The starting design was an antibody Fv, with heavy and light variable domains, set against a largely helical face of a ferredoxin from the Terrabacteria group. All structures and binding outcomes here were predicted by computer, and none was measured.

Target sequence: MGDDRQSSTGRFRLWIDDACITACQCVLIDPELFGFDDDGVTVVLVDEVPGDKLPSASAAVDNCPIGAIHLDPTPHV

Starting design: VH: QVQLVQSGAEVKKPGSSVKVSCKASGGSFSHSAIIWVRQAPGQGLEWMGRIIPLPGDTNYAQKFQGRVTITADKSTTTAYMELSSLRSEDTAVYYCARIPLTREEAGKQDWGQGTLVTVSS VL: DIQMTQSPSTLSASVGDRVTITCRASQSIYYILAWYQQKPGKAPKLLIYKASSLQSGVPSRFSGSGSGTEFTLTISSLQPDDFATYYCQQYFSGHDTFGQGTKLEIK

Backbone model:
Amino acid sequence: MGDDRQSSTGRFRLWIDDACITACQCVLIDPELFGFDDDGVTVVLVDEVPGDKLPSASAAVDNCPIGAIHLDPTPHV
Amino acid sequence: QVQLVQSGAEVKKPGSSVKVSCKASGGSFSHSAIIWVRQAPGQGLEWMGRIIPLPGDTNYAQKFQGRVTITADKSTTTAYMELSSLRSEDTAVYYCARIPLTREEAGKQDWGQGTLVTVSS
Amino acid sequence: DIQMTQSPSTLSASVGDRVTITCRASQSIYYILAWYQQKPGKAPKLLIYKASSLQSGVPSRFSGSGSGTEFTLTISSLQPDDFATYYCQQYFSGHDTFGQGTKLEIK
């Protein structure tokens, strides 16, 4: 079976860069993708975004006012 | 089981302030957002603002910016909403609700019983 | 702030009917939308989040759909317990807004 890169469902990595100061809304948008560490800093909870969560991840990227949340395709290994 | 218990009904004069409390028992307070929603008699729901106690982050509806202050005390698991410069239009039932921010509780919500605040001369 | 417009404002229906309530956003909210049910004198109850995800304990006759700017709540076979007011709410922007509500009345 080939991977889903030949369809509309690729593999994606979600990450938050060091510019993020107060991006708390993403946890409200999808608490299965985003959470808080013990110090209250927003973190990503998944290594790769499940296909059914790509719209939530995209919403979080678009909601962030400083552009600190990123959704990037990952290459196959 | 999570319960949210709000402070009792209040009657206030125009120009004064009100502070409504919302005590959570059970469940995680720190890993939740606490929202405040009001409803004037015969009217719809109106979102006022929220706090996320763990980082201490707040957002307020533009309509209430400058008049509302939402705070939380993690040690007593209690959130507060203070509305200042009260007018008769602020007569409403004020609700708090807990929105879990953990994977394990995603989609759950808990609501307080509501607090009637009446503003009259 | 993002405006949420519901239609209809009032809906009369009979037990067993299929009913649909519409909610429109003034800009895209992706699918970051919730539906609430409220009965007189009670706090609102979450029915659906992320446009189509049913909250635990909500009967399967409730369903939600939509994305972007247009959303629907459907009750496939109306029951006596379903007569209430329904609200949509966006939670995308960080400044949440509710629709004005749809009162579902018994015919």

Numbering is sequential along each chain, and binder residues are labelled heavy or light. Heavy Ile52, Leu54 and Pro55 covered a patch around target Cys24, Phe36 and Gly40, while heavy Ile99, heavy Leu101 and light Tyr91 gathered on target Leu28. Light Tyr30, Ile32 and Phe92 lay along the target helix bearing Ala59 and Asp62. Each step was made on the best design so far, called the parent, and its replacements were carried forward only if predicted binding improved.

## Step 1: heavy 54

Relative to the parent, heavy Leu54Val was predicted to bind about the same. Leucine had rested against target Phe36 and Gly40, which the shorter valine only grazed. Close packing at this position therefore seemed to contribute little.

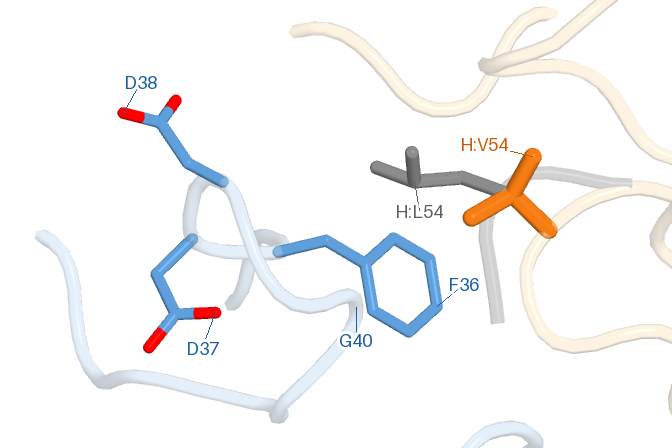
Heavy Leu54Val near target Phe36 and Gly40, with the old side chain gray, the new one orange and target residues blue. These views use one predicted model apiece and draw its polar contacts as dashes; the description keeps to bonds found in a majority of the models.

## Step 2: heavy 55 and 100, light 91 and 92

Predicted affinity after heavy Pro55Ser + heavy Pro100Leu + light Tyr91Ile + light Phe92Trp was reduced. In the parent, heavy Pro55 had covered target Cys24, Phe36 and Gly40, and the two light aromatics had met target Gln25, Leu28, Ala59, Asp62 and Asn63. The variant could not be placed reliably, and no single replacement could be blamed.

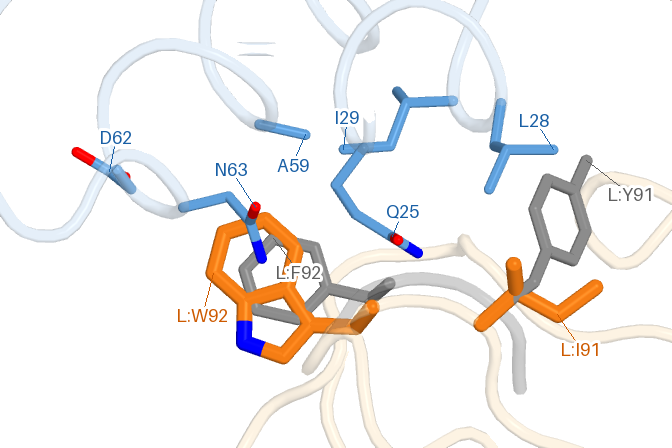
Light Phe92Trp and Tyr91Ile with target Gln25, Leu28, Ala59 and Asn63.

## Step 3: heavy 57, light 30, 50 and 91

Computed affinity after heavy Asp57Ala + light Tyr30Leu + light Lys50Pro + light Tyr91Phe stood far below the parent's. No dependable pose emerged. The set removed the side chains that hydrogen-bonded to target Asp62 (light Tyr30) and formed a salt bridge with target Asp30 (light Lys50), and either loss may have contributed.

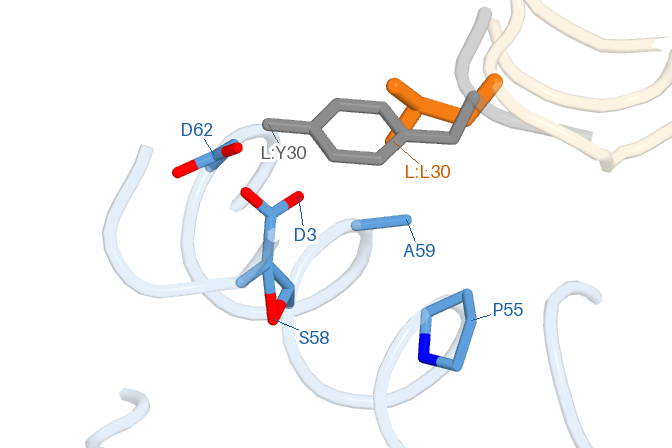
Light Tyr30Leu beside target Ser58, Ala59 and Asp62.

## Step 4: heavy 106

Heavy Ala106Gly was expected to bind much as the parent did. Alanine had touched target Glu32, whereas glycine kept no lasting contact, suggesting that the methyl group was dispensable.

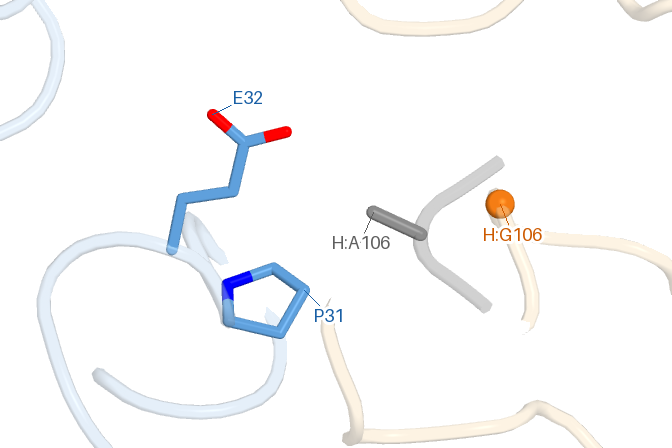
Heavy Ala106Gly with target Pro31 and Glu32.

## Step 5: light 30

Modelled affinity fell with light Tyr30Ile. Tyrosine had lain across target Ser58, Ala59 and Asp62, hydrogen-bonding to the aspartate. The variant's position was uncertain, but a branched aliphatic side chain offers neither a flat ring nor a hydrogen-bond donor, which may explain the drop.

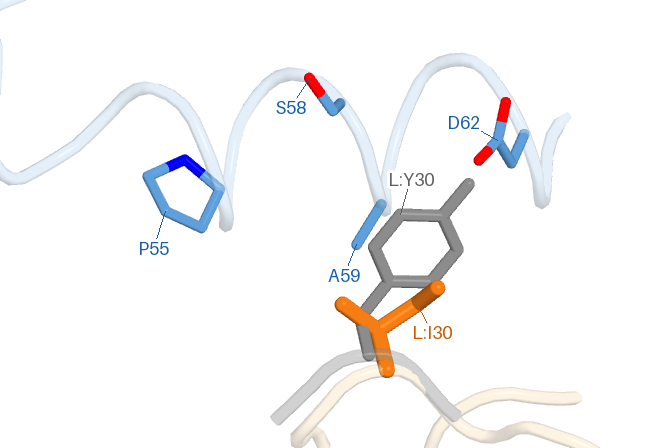
Light Tyr30Ile beside target Ser58, Ala59 and Asp62.

## Step 6: light 31

After light Tyr31Phe, predicted affinity was roughly level with the parent's. The ring stayed on target Pro55 and also reached target Ser56, while heavy Pro55 lost contact with target Cys24. The tyrosine hydroxyl appeared unnecessary.

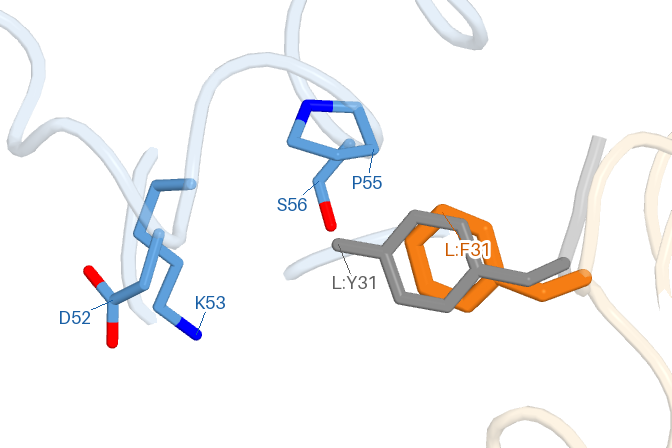
Light Tyr31Phe near target Pro55 and Ser56.

## Step 7: light 30

Relative to the parent, light Tyr30Trp was predicted to bind better, and it became the new parent. Like tyrosine, tryptophan covered target Ser58, Ala59 and Asp62 and hydrogen-bonded to the aspartate. Since the partners were unchanged, the gain may have come from the broader ring covering the helix more fully while still supplying a donor.

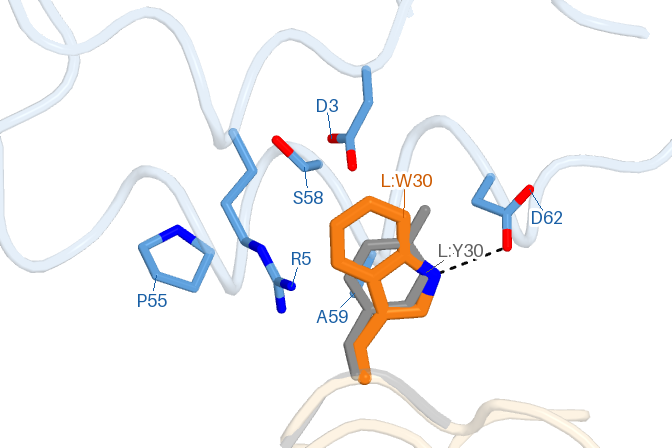
Light Tyr30Trp with target Pro55, Ser58, Ala59 and Asp62.

## Step 8: light 93

Computed affinity after light Ser93Arg was sharply reduced. Serine had only brushed target Gln25 and Asn63, and the arginine variant had no reliable placement. Losing such faint contacts hardly explains the drop, though a long, charged side chain may have lacked room there.

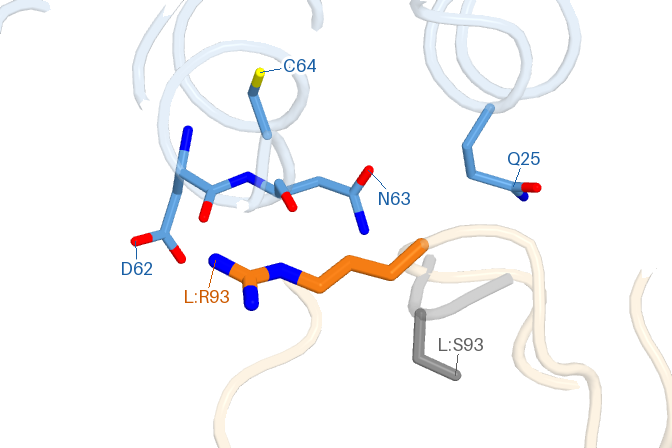
Light Ser93Arg, laid onto the parent's pose, near target Gln25 and Asn63.

## Step 9: light 30

With light Trp30Lys, expected affinity stood below the parent's. Lysine could in principle pair with target Asp62, the tryptophan's hydrogen-bond partner, but no trustworthy pose supported this. As with isoleucine, the result suggested that this patch of helix favored a ring.

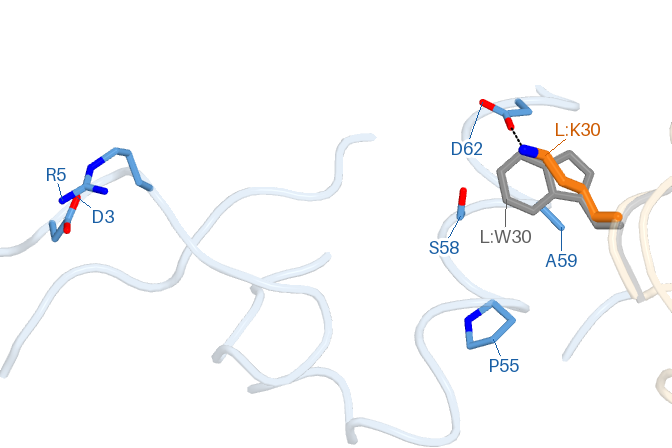
Light Trp30Lys beside target Ser58, Ala59 and Asp62.

## Step 10: heavy 31, light 32, 91 and 94

Heavy His31Leu + light Ile32Trp + light Tyr91Met + light Gly94Asp was predicted to bind far worse than the parent. Light Ile32 had fitted against target Ile29 and Ala59, and light Tyr91 against target Leu28, while the other two positions scarcely reached the target. Crowding by tryptophan was one possible cause, but the variant's pose was unresolved and the effects could not be separated.

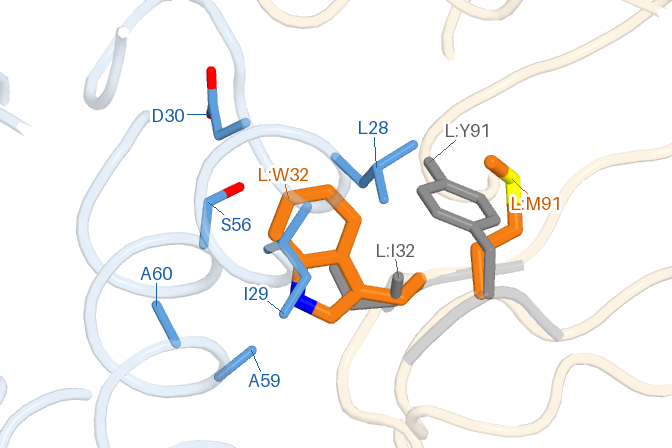
Light Ile32Trp and Tyr91Met, laid onto the parent's pose, with target Leu28, Ile29 and Ala59.

## Step 11: light 31

Modelled affinity after light Tyr31Asp improved, and the replacement was carried forward. Tyrosine had leaned on target Pro55, whereas aspartate only skimmed target Pro55 and Ser56. Across the interface, heavy Ile52 regained the contact with target Leu28 seen in the starting design. Given that phenylalanine had changed little, removing the ring may have let the Fv settle better, although the local contacts alone did not explain the gain.

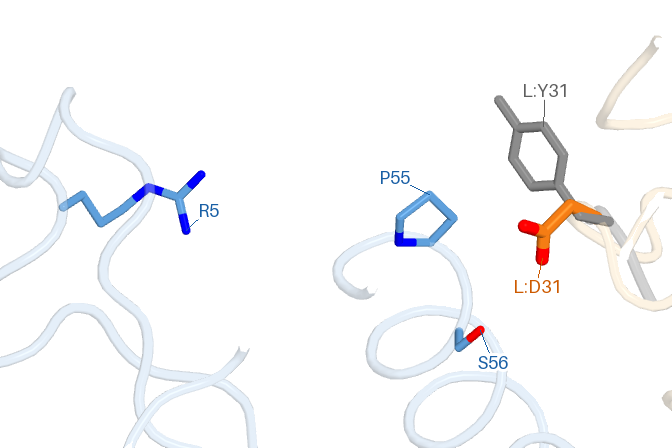
Light Tyr31Asp with target Arg5, Pro55 and Ser56.

## Step 12: heavy 100

Heavy Pro100Gly left computed affinity about level with the parent's. Both residues made only glancing contact with target Pro31, and proline's rigidity did not appear essential here.

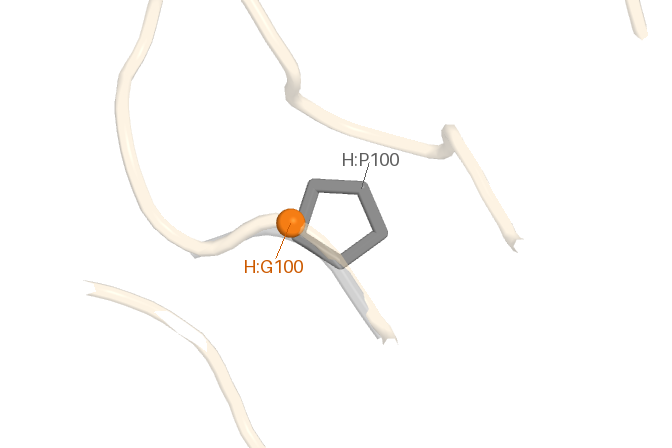
Heavy Pro100Gly, with no target residue close enough to be drawn.

## Step 13: heavy 31, 50, 53 and 103

Relative to the parent, heavy His31Arg + heavy Arg50Asn + heavy Pro53Val + heavy Arg103Pro was predicted to bind better, and all four replacements were kept. Where histidine had made no lasting contact, heavy Arg31 hydrogen-bonded to the backbone of target Phe36 and formed a salt bridge with target Asp38.

Heavy Asn50 gave up arginine's hydrogen bond to target Gln25 and most of its contact with target Leu28. Heavy Pro103 stayed against target Glu32 and Leu45 but lost the hydrogen bond to the leucine's backbone. Heavy position 53 had no steady contact before or after, and heavy Leu54 slipped off target Phe36. The long arginine reaching an acidic loop plausibly outweighed these losses, but it was never tested alone.

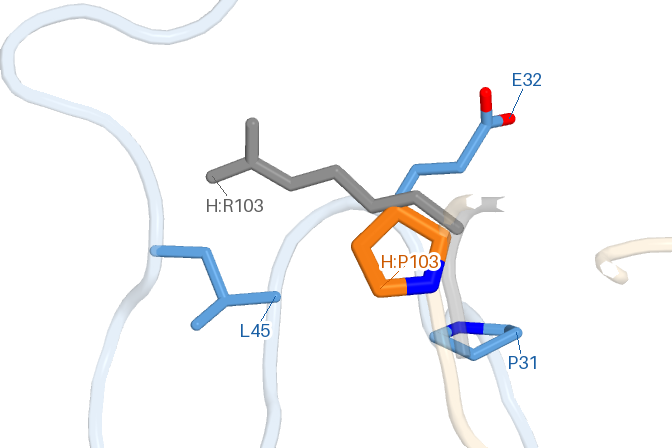
Heavy Arg103Pro with target Pro31, Glu32 and Leu45.

## Step 14: heavy 50, 99 and 106, light 92

Predicted affinity after heavy Asn50Asp + heavy Ile99Pro + heavy Ala106Gly + light Phe92Met was greatly reduced. Heavy Pro99 still met target Leu28, but heavy Leu101 lost target Val27 and Leu28, and heavy Pro103 and Gly106 both came away from target Glu32. Light Met92 no longer reached target Asp62, and heavy Asp50 made only faint contacts.

A new hydrogen bond from heavy Asn59 to target Gln25 and the return of heavy Leu54 to target Phe36 did not compensate. Proline and glycine may have reshaped the third heavy-chain binding loop, although the glycine alone had been neutral in an earlier parent.

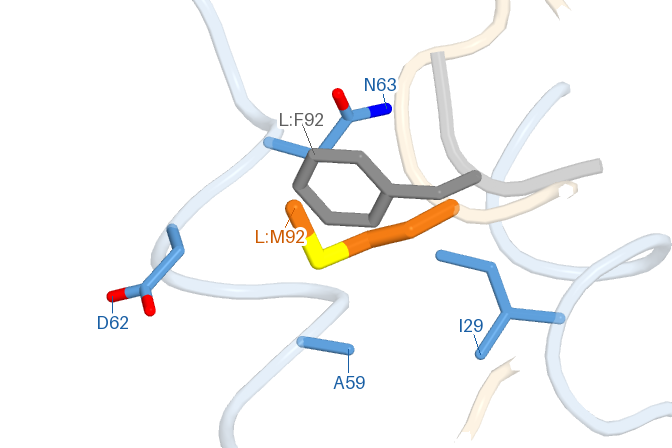
Light Phe92Met near target Ala59, Asp62 and Asn63.

## Step 15: heavy 54 and 100, light 30 and 92

Modelled affinity after heavy Leu54Gln + heavy Pro100Ala + light Trp30Phe + light Phe92Leu stood below the parent's. Light Phe30 still covered the helix but had no donor for target Asp62. Light Leu92 lost contact with that aspartate and the backbone hydrogen bond to target Asn63. Heavy Gln54 left target Gly40, while heavy Ala100 remained marginal.

Elsewhere, light Asp31 and Ile32 gained contact with target Pro55 and Ser56 respectively, but heavy Arg31 lost its salt bridge and light Tyr91 came off target Leu28. The missing polar contacts offered a plausible explanation, without singling out one replacement.

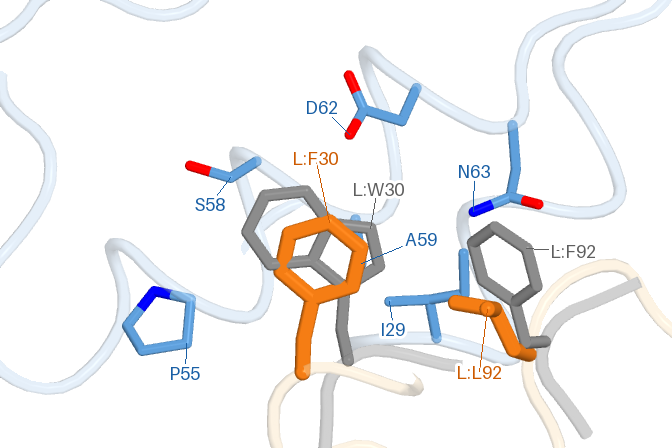
Light Trp30Phe and Phe92Leu with target Ser58, Ala59, Asp62 and Asn63.

## Step 16: heavy 52

Heavy Ile52Phe was expected to bind about as well as the parent and was not kept. Both side chains sat against target Cys24, Leu28 and Phe36, and heavy Leu101 now also touched target Phe36. This hydrophobic patch seemed to accept a larger residue without rewarding it.

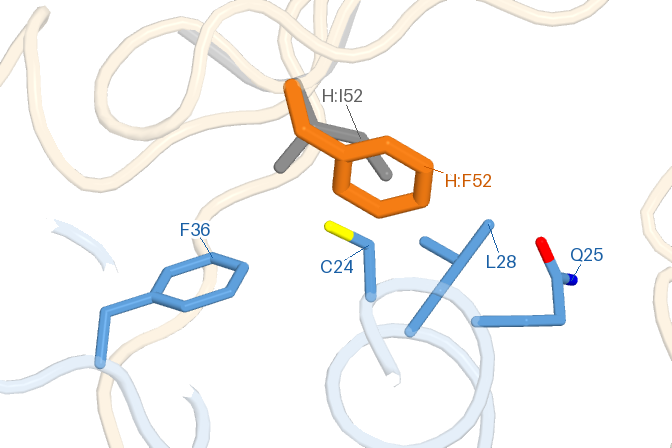
Heavy Ile52Phe among target Cys24, Gln25, Leu28 and Phe36.

## The resulting design

The best design came from step 13 and carried light Tyr30Trp + Tyr31Asp with heavy His31Arg + Arg50Asn + Pro53Val + Arg103Pro. It was predicted to bind far better than the starting design, with moderate confidence in the modelled interface.

Final design: VH: QVQLVQSGAEVKKPGSSVKVSCKASGGSFSRSAIIWVRQAPGQGLEWMGNIIVLPGDTNYAQKFQGRVTITADKSTTTAYMELSSLRSEDTAVYYCARIPLTPEEAGKQDWGQGTLVTVSS VL: DIQMTQSPSTLSASVGDRVTITCRASQSIWDILAWYQQKPGKAPKLLIYKASSLQSGVPSRFSGSGSGTEFTLTISSLQPDDFATYYCQQYFSGHDTFGQGTKLEIK

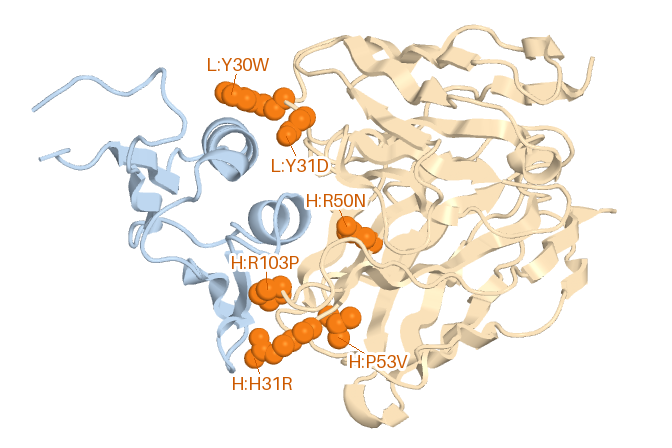
The whole final complex, with the target pale blue, the binder pale orange and side chains that differ from the start as orange spheres.

On the target helix around Ala59, the predictions favored a broad aromatic at light 30 that could donate a hydrogen bond to target Asp62. Tryptophan did best, while isoleucine and lysine did poorly. At light 31, a small aspartate was preferred to a ring. Light Ile32, Lys50, Tyr91 and Phe92 completed this side, and every set that altered any of them fared worse, though none was changed alone.

On the heavy side, the favored design kept hydrophobic residues at 52, 55, 99 and 101 over target Cys24, Val27, Leu28 and Phe36. It also placed heavy Arg31 against target Asp38, a choice supported only as part of a group. The single replacements at heavy 52, 54, 100 and 106 made little difference. The predictions argued against losing the ring at light 30, against arginine at light 93 and, more tentatively, against changes that pulled heavy Leu101 off target Val27 and Leu28.